# Side-chain replacements in a minibinder against UPF0292 protein Arcpr_1116

The target is UPF0292 protein Arcpr_1116 from Archaeoglobales.

Target sequence: MINYGDFIKALEELIERARDGAVVLVEGRRDVKALRELGVEGKILPISNIPRAKLIELVEGDVIILTDWDEKGERLKREIFEKLLSNGVVADVSIRRKIFSAVNVTEVEDLAKLVFKLHTHPRPL

Starting minibinder sequence: SEEEYFEFLLKFYRRYVSSQVWGYREAKREGEDPPETLEEVVRSAHEDFWRHLSEAFEESGQPEDFVRRVKPELERLEAEHLAAVRAEQ

Structure prediction before any mutation:
């Protein structure tokens, strides 16, 4: 079951954070495309396409990790979270949990389709 | 309410198209050479959005008068985006 209200609320939080300068880390280029389709602007970096050392150099301050809600995505989230922490950056992993707790898909690239398939009006923001 | 949903769709459309433009510009800044023009990106985003939305309207059974109300508003917004990208060139 999808909680569209919770999903839209979490998505709006993501959009606002990215607009305010947060860097969003996703697994691959297809996930970048999906977030653009959801209206996310700002810097979105595909982890699989960037060497780990380069990735750490590119991020400072506000970082959000948004990997797939599956075993591989969880391991990647933990790896990146720990590497960033070792470099003094505490990444946000709560938005990932809020999004995937509200929906029935497990991949970031599938999130954009959910907004188009609303059966009721979302709550106003 | 129907008015809240209507306003949500327009807001979502604006974000959808704007983020596609933002991504295209980012790709150009990064040294990529995407084959589309910026106007083609706007038009393609509009067509994709409408296709997805139309499918969702059919699935949910939205009244035809609501669907007919939404379509021209999205066309107006497309024209605004096209005008904006032309002015920047």
């Amino acid at each position: 079951m999808i909680n569209y209200g919770d999903f839209i609320k979490a998505l709006e939080e993501l959009i606002e954070r990215a607009r305010d300068g947060a860097v969003v880390l996703v697994e691959g280029r297809r996930d970048v495309k999906a977030l653009r389709e959801l209206g996310v602007e700002g810097k979105i970096l595909p982890i699989s396409n960037i060497p780990r050392a380069k990735l750490i150099e590119l991020v400072e301050g506000d970082v959000i990790i948004l990997t797939d809600w599956d075993e591989k995505g969880e391991r990647l989230k933990r790896e990146i979270f720990e590497k960033l922490l070792s470099n003094g950056v505490v990444a946000d992993v709560s938005i990932r949990r809020k999004i995937f707790s509200a929906v029935n898909v497990t991949e970031v690239e599938d999130l954009a389709k959910l907004v188009f398939k609303l059966h009721t009006h979302p709550r106003p923001l | 309410s129907e008015e809240e949903y209507f306003e949500f769709l327009l807001k979502f459309y604006r974000r959808y198209v704007s983020s596609q433009v933002w991504g295209y510009r980012e790709a150009k800044r990064e040294g990529e050479d995407p084959p589309e023009t910026l106007e083609e990106v706007v038009r393609s985003a509009h067509e994709d959005f409408w296709r997805h939305l139309s499918e969702a309207f059919e699935e949910s059974g939205q009244p035809e008068d609501f669907v007919r109300r939404v379509k021209p508003e999205l066309e107006r917004l497309e024209a605004e985006h096209l005008a904006a990208v032309r002015a920047e060139q």

All structures and changes in binding described here are computational predictions, and none has been confirmed by measurement.

## The target's Arg36–Gly39 segment and the binder's periphery

The first design combines S19D and Q20N and is predicted to bind far worse than the parent sequence, here the starting minibinder. In the parent, Ser19 of binder helix 1 hydrogen-bonds to the backbone of target Arg36 and rests against Arg36 and Gly39, while Gln20 only grazes the target. The variant has no reliable pose. Aspartate may be too large or too charged for this close approach, although the replacements are not separated.

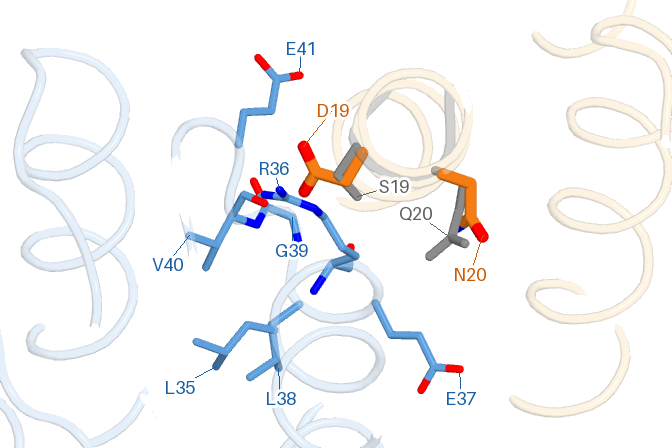
S19D and Q20N are overlaid on the earlier pose near target Arg36, Glu37 and Gly39, with old side chains gray, new ones orange and target residues blue. In every panel, a dashed line is a polar contact in that particular model; only those that persist from model to model count as bonds in the text.

The interaction made by the E32D and E59D variant is expected to keep about the strength of the parent. Binder position 32 lies in a loop with no lasting target contact, and shortening Glu59 in helix 2 removes only a glancing contact with target Lys117. Neither replacement is kept.

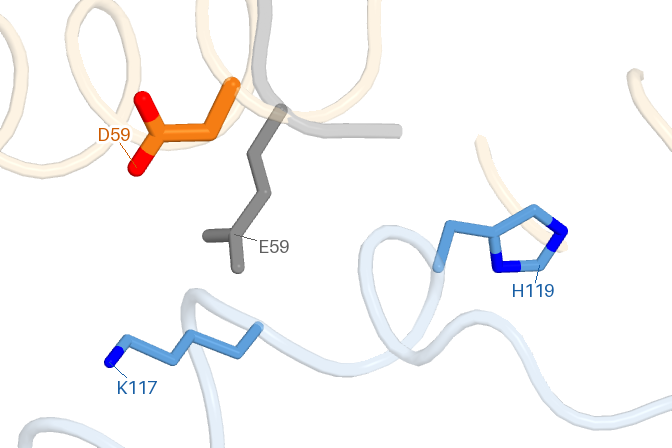
E59D is shown with target Lys117 and His119.

In silico, S19D together with Q20F should lower affinity sharply. Again no dependable pose replaces the one in which binder Ser19 bonds to the target backbone. The same result with a small polar residue and a large aromatic one at position 20 points to the shared aspartate, though it is never tested alone.

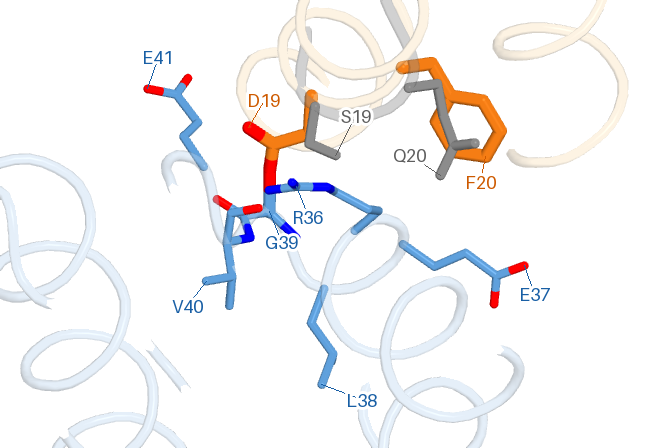
S19D and Q20F are shown with target Arg36 through Glu41.

## Around target Phe116, Gly42 and His119

Introducing Y16F and L53R improves predicted binding. Binder Phe16 lies against target Glu37 and Phe116 as the tyrosine did, and Arg53 in helix 2 takes over the leucine's contact with Phe116. Nearby, binder His52 gains a hydrogen bond to target Glu37, and Ala56 meets target Lys117. Helix 2 may therefore sit more snugly, but the gain cannot be assigned to either replacement. Both enter the parent sequence.

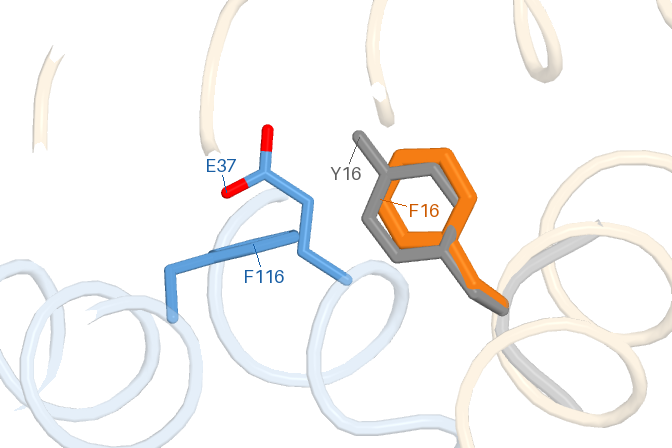
Y16F is shown with target Glu37 and Phe116.

Compared with this new parent, W22Y is predicted to bind better. The tyrosine, in helix 1, preserves the tryptophan's packing against target Arg36, Glu41 and Gly42 and adds a hydrogen bond to the Gly42 backbone. Binder Ser18 and the Ser19 backbone also gain hydrogen bonds to target Glu41, and binder Glu26 forms a salt bridge with target Arg36. The smaller ring seems to let these polar partners meet. W22Y is carried forward.

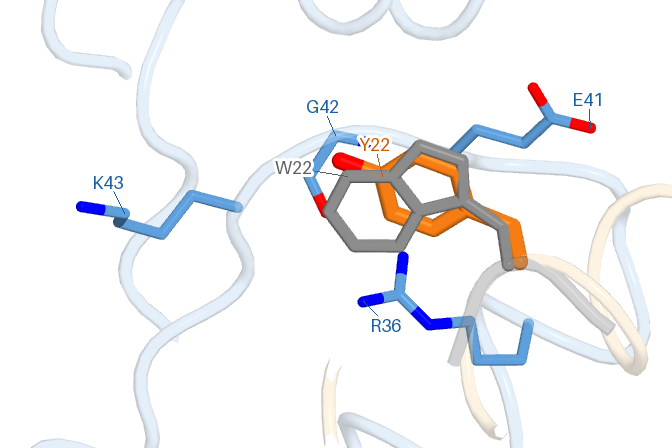
W22Y is shown with target Arg36, Glu41, Gly42 and Lys43.

The modelled interaction of the S60A variant is about as strong as the parent's. Serine and alanine at this helix 2 position both touch target His119, so the hydroxyl appears dispensable. The parent retains Ser60.

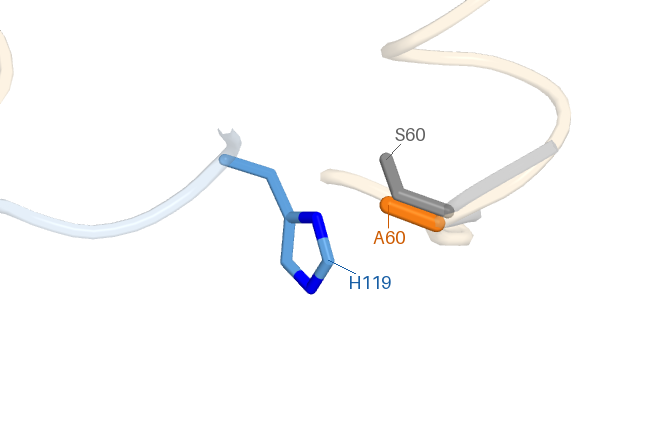
S60A is shown with target His119.

F12Y with E26R should, by computation, greatly reduce affinity. In the parent, binder Phe12 sits on target Val115 and Phe116, and Glu26 pairs with target Arg36; the variant cannot be placed with confidence. Either a hydroxyl in a nonpolar site or a positive charge facing Arg36 could be responsible.

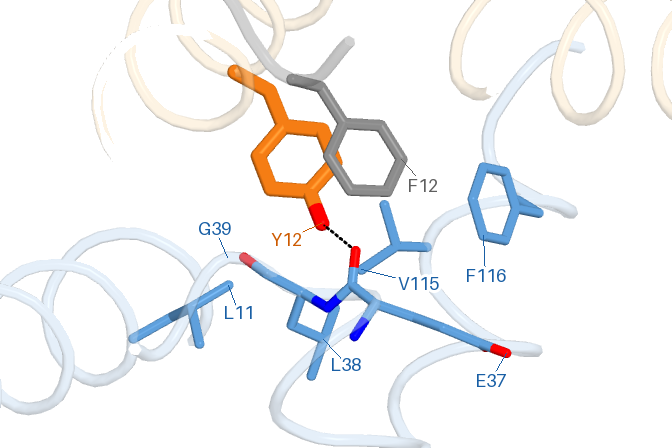
F12Y is shown with target residues including Leu38, Val115 and Phe116.

When introduced alone, Y22R severely impairs predicted binding. No trustworthy pose remains to succeed the ring packing and Gly42 hydrogen bond of binder Tyr22. A flexible cation is probably a poor substitute for a flat ring here, particularly beside target Arg36.

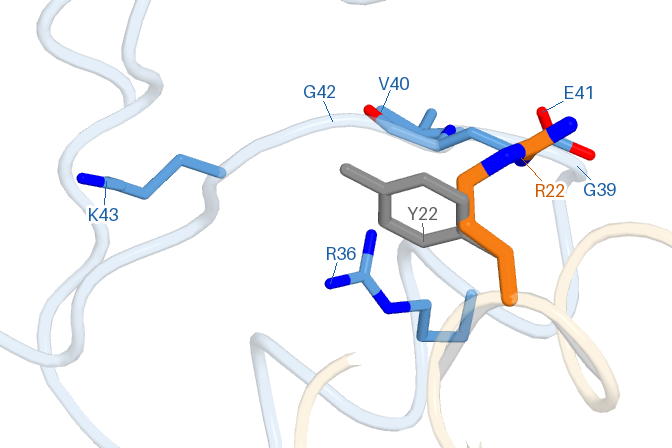
Y22R is overlaid on the earlier pose near target Arg36, Glu41 and Gly42.

The design carrying F16K and R53E is predicted to be far worse than the parent, and its pose is uncertain. In the current parent, binder Phe16 and Arg53 both touch target Phe116, and Arg53 also hydrogen-bonds to the backbone of Phe116 and Leu118. Lysine removes an aromatic surface, and glutamate cannot donate hydrogen bonds to backbone carbonyls, so either may contribute.

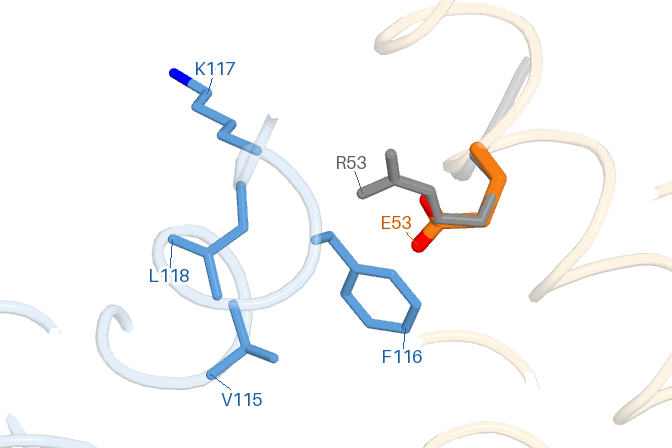
R53E is overlaid on the earlier pose near target Val115 through Leu118.

## The two ends of binder helix 1

The interaction made by the E4F and E26Y variant is computed to lose much of the parent's strength. Binder Glu4 normally touches target His121, while Glu26 pairs with target Arg36 at the other end of the helix. No convincing pose is found. Loss of the salt bridge is a plausible cause, but so is the added bulk at either end.

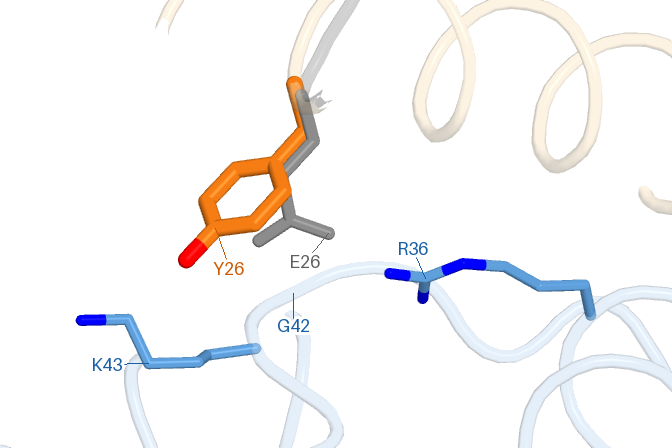
E26Y is overlaid on the earlier pose near target Arg36, Gly42 and Lys43.

In silico, Y5R should weaken binding substantially. Binder Tyr5 lies along target Leu118, His119, Thr120 and His121 and hydrogen-bonds to the Leu118 backbone, whereas arginine offers only a hydrogen bond to the His119 backbone. Binder Phe8, Leu9 and Phe12 now meet His119, but Phe8 leaves target Pro122, and Phe12 and Phe16 leave target Phe116. The tyrosine ring apparently holds this target loop in an arrangement that supports the neighboring packing.

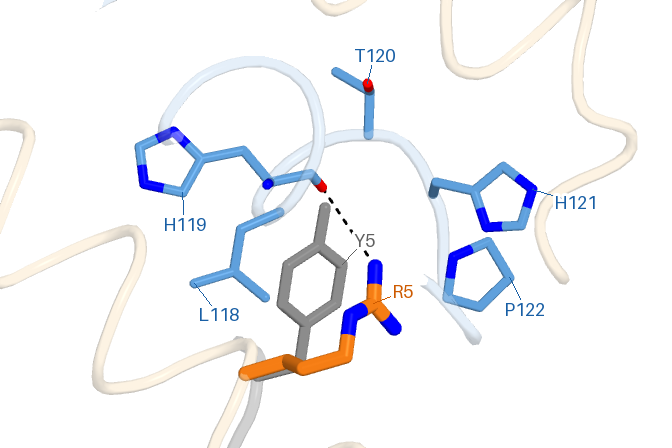
Y5R is shown with target Leu118 through Pro122.

Introducing F8M and E26L is predicted to impair binding badly, and no reliable pose results. Binder Phe8 fills a nonpolar site formed by target Ile8, Val115, Leu118 and Pro122, which a flexible methionine may fill less well. Leucine also cannot form the salt bridge with target Arg36, so the cost of each replacement remains unresolved.

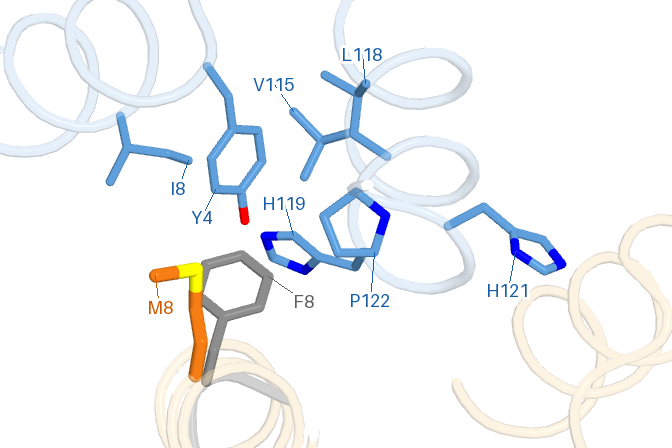
F8M is shown with target residues including Ile8, Val115, Leu118 and Pro122.

## The target's acidic residues and their surroundings

Relative to the parent, P35G with H52R is predicted to bind better. Binder His52 touches target Phe116; arginine maintains that contact and adds a salt bridge to target Glu37. The gain comes despite binder Asp48 now lying near the like-charged Glu37. The salt bridge is the likelier explanation, since loop position 35 has no stable target contact before or after, but an indirect effect of glycine is possible. Both replacements join the parent sequence.

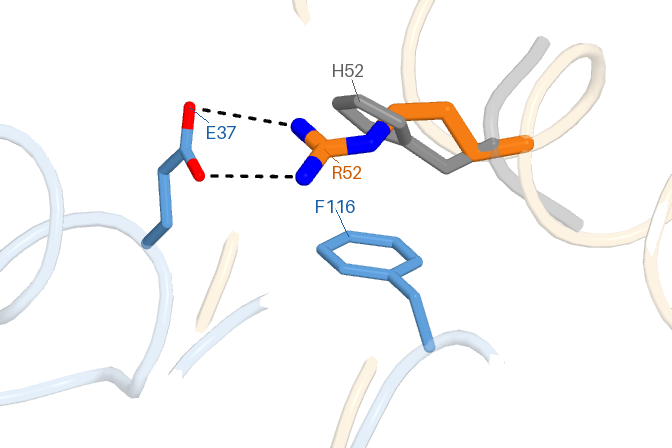
H52R is shown with target Glu37 and Phe116.

The R53D and E59R variant is expected to interact far more weakly than this parent, and it has no well-defined pose. Aspartate cannot reproduce the hydrogen bonds from binder Arg53 to the backbone of target Phe116 and Leu118. Binder Glu59 has no persistent contact to lose, which casts suspicion on position 53, although an effect of Arg59 is not excluded.

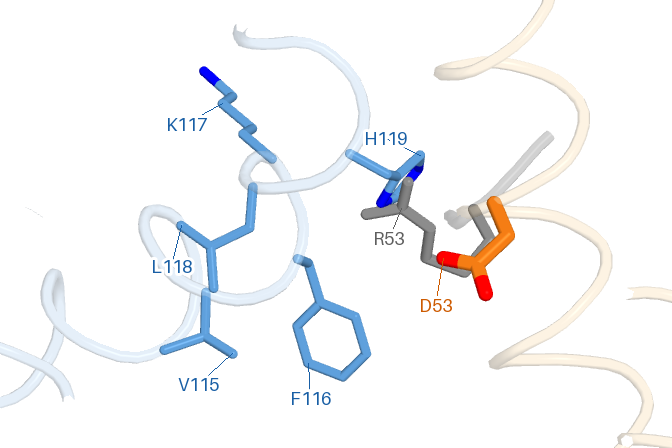
R53D is shown with target Val115 through His119.

By computation, F16Y with Y22K should cause a large drop in affinity. Binder Tyr16 keeps the contacts with target Glu37 and Phe116. Lys22 forms a salt bridge with target Glu41 but gives up the packing on Arg36 and Gly42 and the backbone hydrogen bond. Binder Ser18 also loses its bond to Glu41, and Ser19 its packing on Arg36. Together with Y22R, this suggests that a positive charge cannot stand in for the ring, even when it finds a partner.

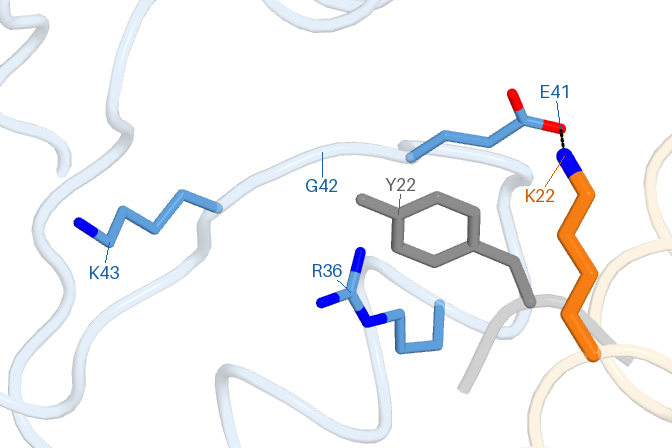
Y22K is shown with target Arg36, Glu41, Gly42 and Lys43.

On its own, R15H strongly impairs predicted binding. Binder Arg15, in helix 1, forms a salt bridge with target Glu12 and lies against target Ile15, although it is also near the like-charged target Arg19. Histidine retains only the Ile15 contact. Binder Glu4 and Tyr5 lose target His121, and Phe8 loses Pro122, while Phe12 gains packing on target Leu38 and Arg53 a bond to the Val115 backbone. The salt bridge seems to outweigh the nearby repulsion and may help position the helix.

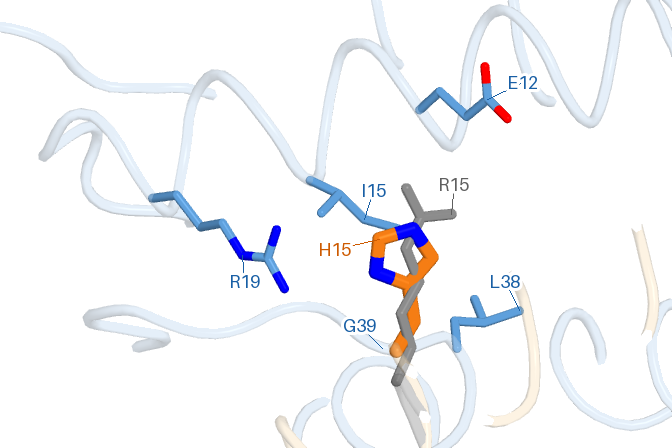
R15H is shown with target residues including Glu12, Ile15 and Arg19.

The design with E4S and F16H is predicted to be roughly equivalent to the parent. Binder Ser4 still touches target His121. His16 keeps the packing on target Glu37 and Phe116 and adds a hydrogen bond to the Glu37 backbone, while binder Gln62 loses one to the target His119 backbone. Position 16 thus appears to accept a polar ring, though opposing effects could cancel. Neither replacement is adopted.

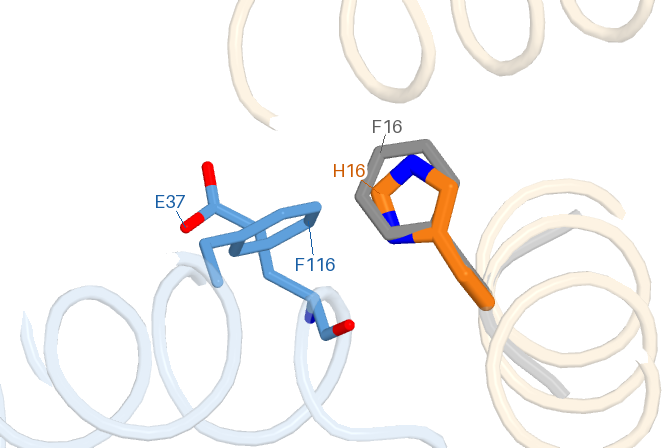
F16H is shown with target Glu37 and Phe116.

The E59M variant keeps about the same modelled binding strength as the parent. Neither glutamate nor methionine at this binder position engages the target consistently. Binder Arg15 is no longer close to target Arg19, with no evident benefit, and the parent sequence stays unchanged.

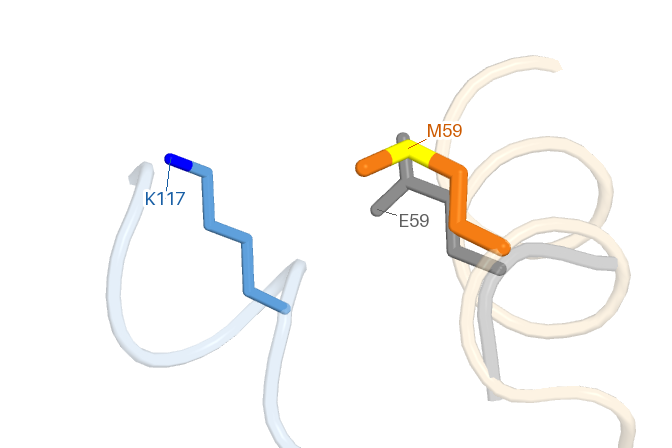
E59M is shown with target Lys117.

## The resulting interface

The best design carries Y16F, W22Y, P35G, H52R and L53R. It is predicted to bind far better than the starting minibinder, and its interface is modelled with confidence.

Final sequence: SEEEYFEFLLKFYRRFVSSQVYGYREAKREGEDPGETLEEVVRSAHEDFWRRRSEAFEESGQPEDFVRRVKPELERLEAEHLAAVRAEQ

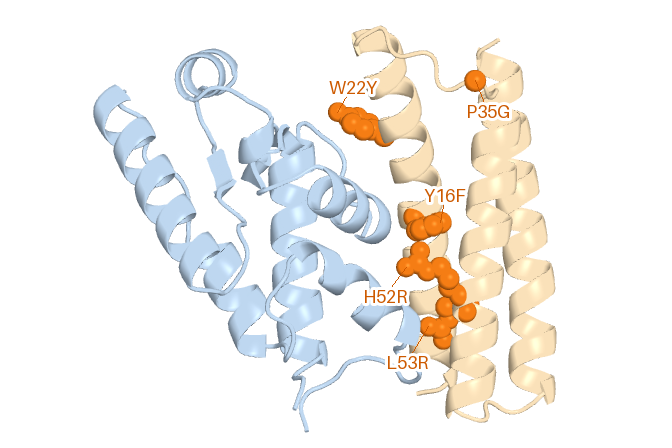
The whole final complex is shown with the target pale blue, the binder pale orange and the side chains that differ from the start as orange spheres.

The predictions favor aromatic side chains along binder helix 1. Tyr5 covers the target's Leu118–His121 loop, Phe8 occupies the site between target Ile8, Val115, Leu118 and Pro122, and Phe12 and Phe16 meet target Phe116, as does Phe49 from helix 2. Position 22 suits a ring that can also hydrogen-bond to the target Gly42 backbone, with tyrosine preferred to tryptophan. Single replacements support the rings at 5 and 22; the evidence at 8, 12 and 16 comes from paired changes.

Around these rings, the models favor well-placed polar partners: binder Arg15 for target Glu12, Arg52 for target Glu37, Glu26 for target Arg36, and Arg53 for the backbone of target Phe116 and Leu118. Of these, only Arg15 is tested in isolation. The small serines at 18 and 19 suit the close approach to the target's Arg36–Glu41 stretch.

The predictions argue against exchanging the rings at binder positions 5 and 22 for long cations, or Arg15 for histidine. Less directly, they disfavor acidic residues at 19 and 53, lysine at 16 and loss of the glutamate at 26. The mild replacements E4S, E32D, E59D, E59M and S60A appear tolerated, but the designs containing them show no predicted gain.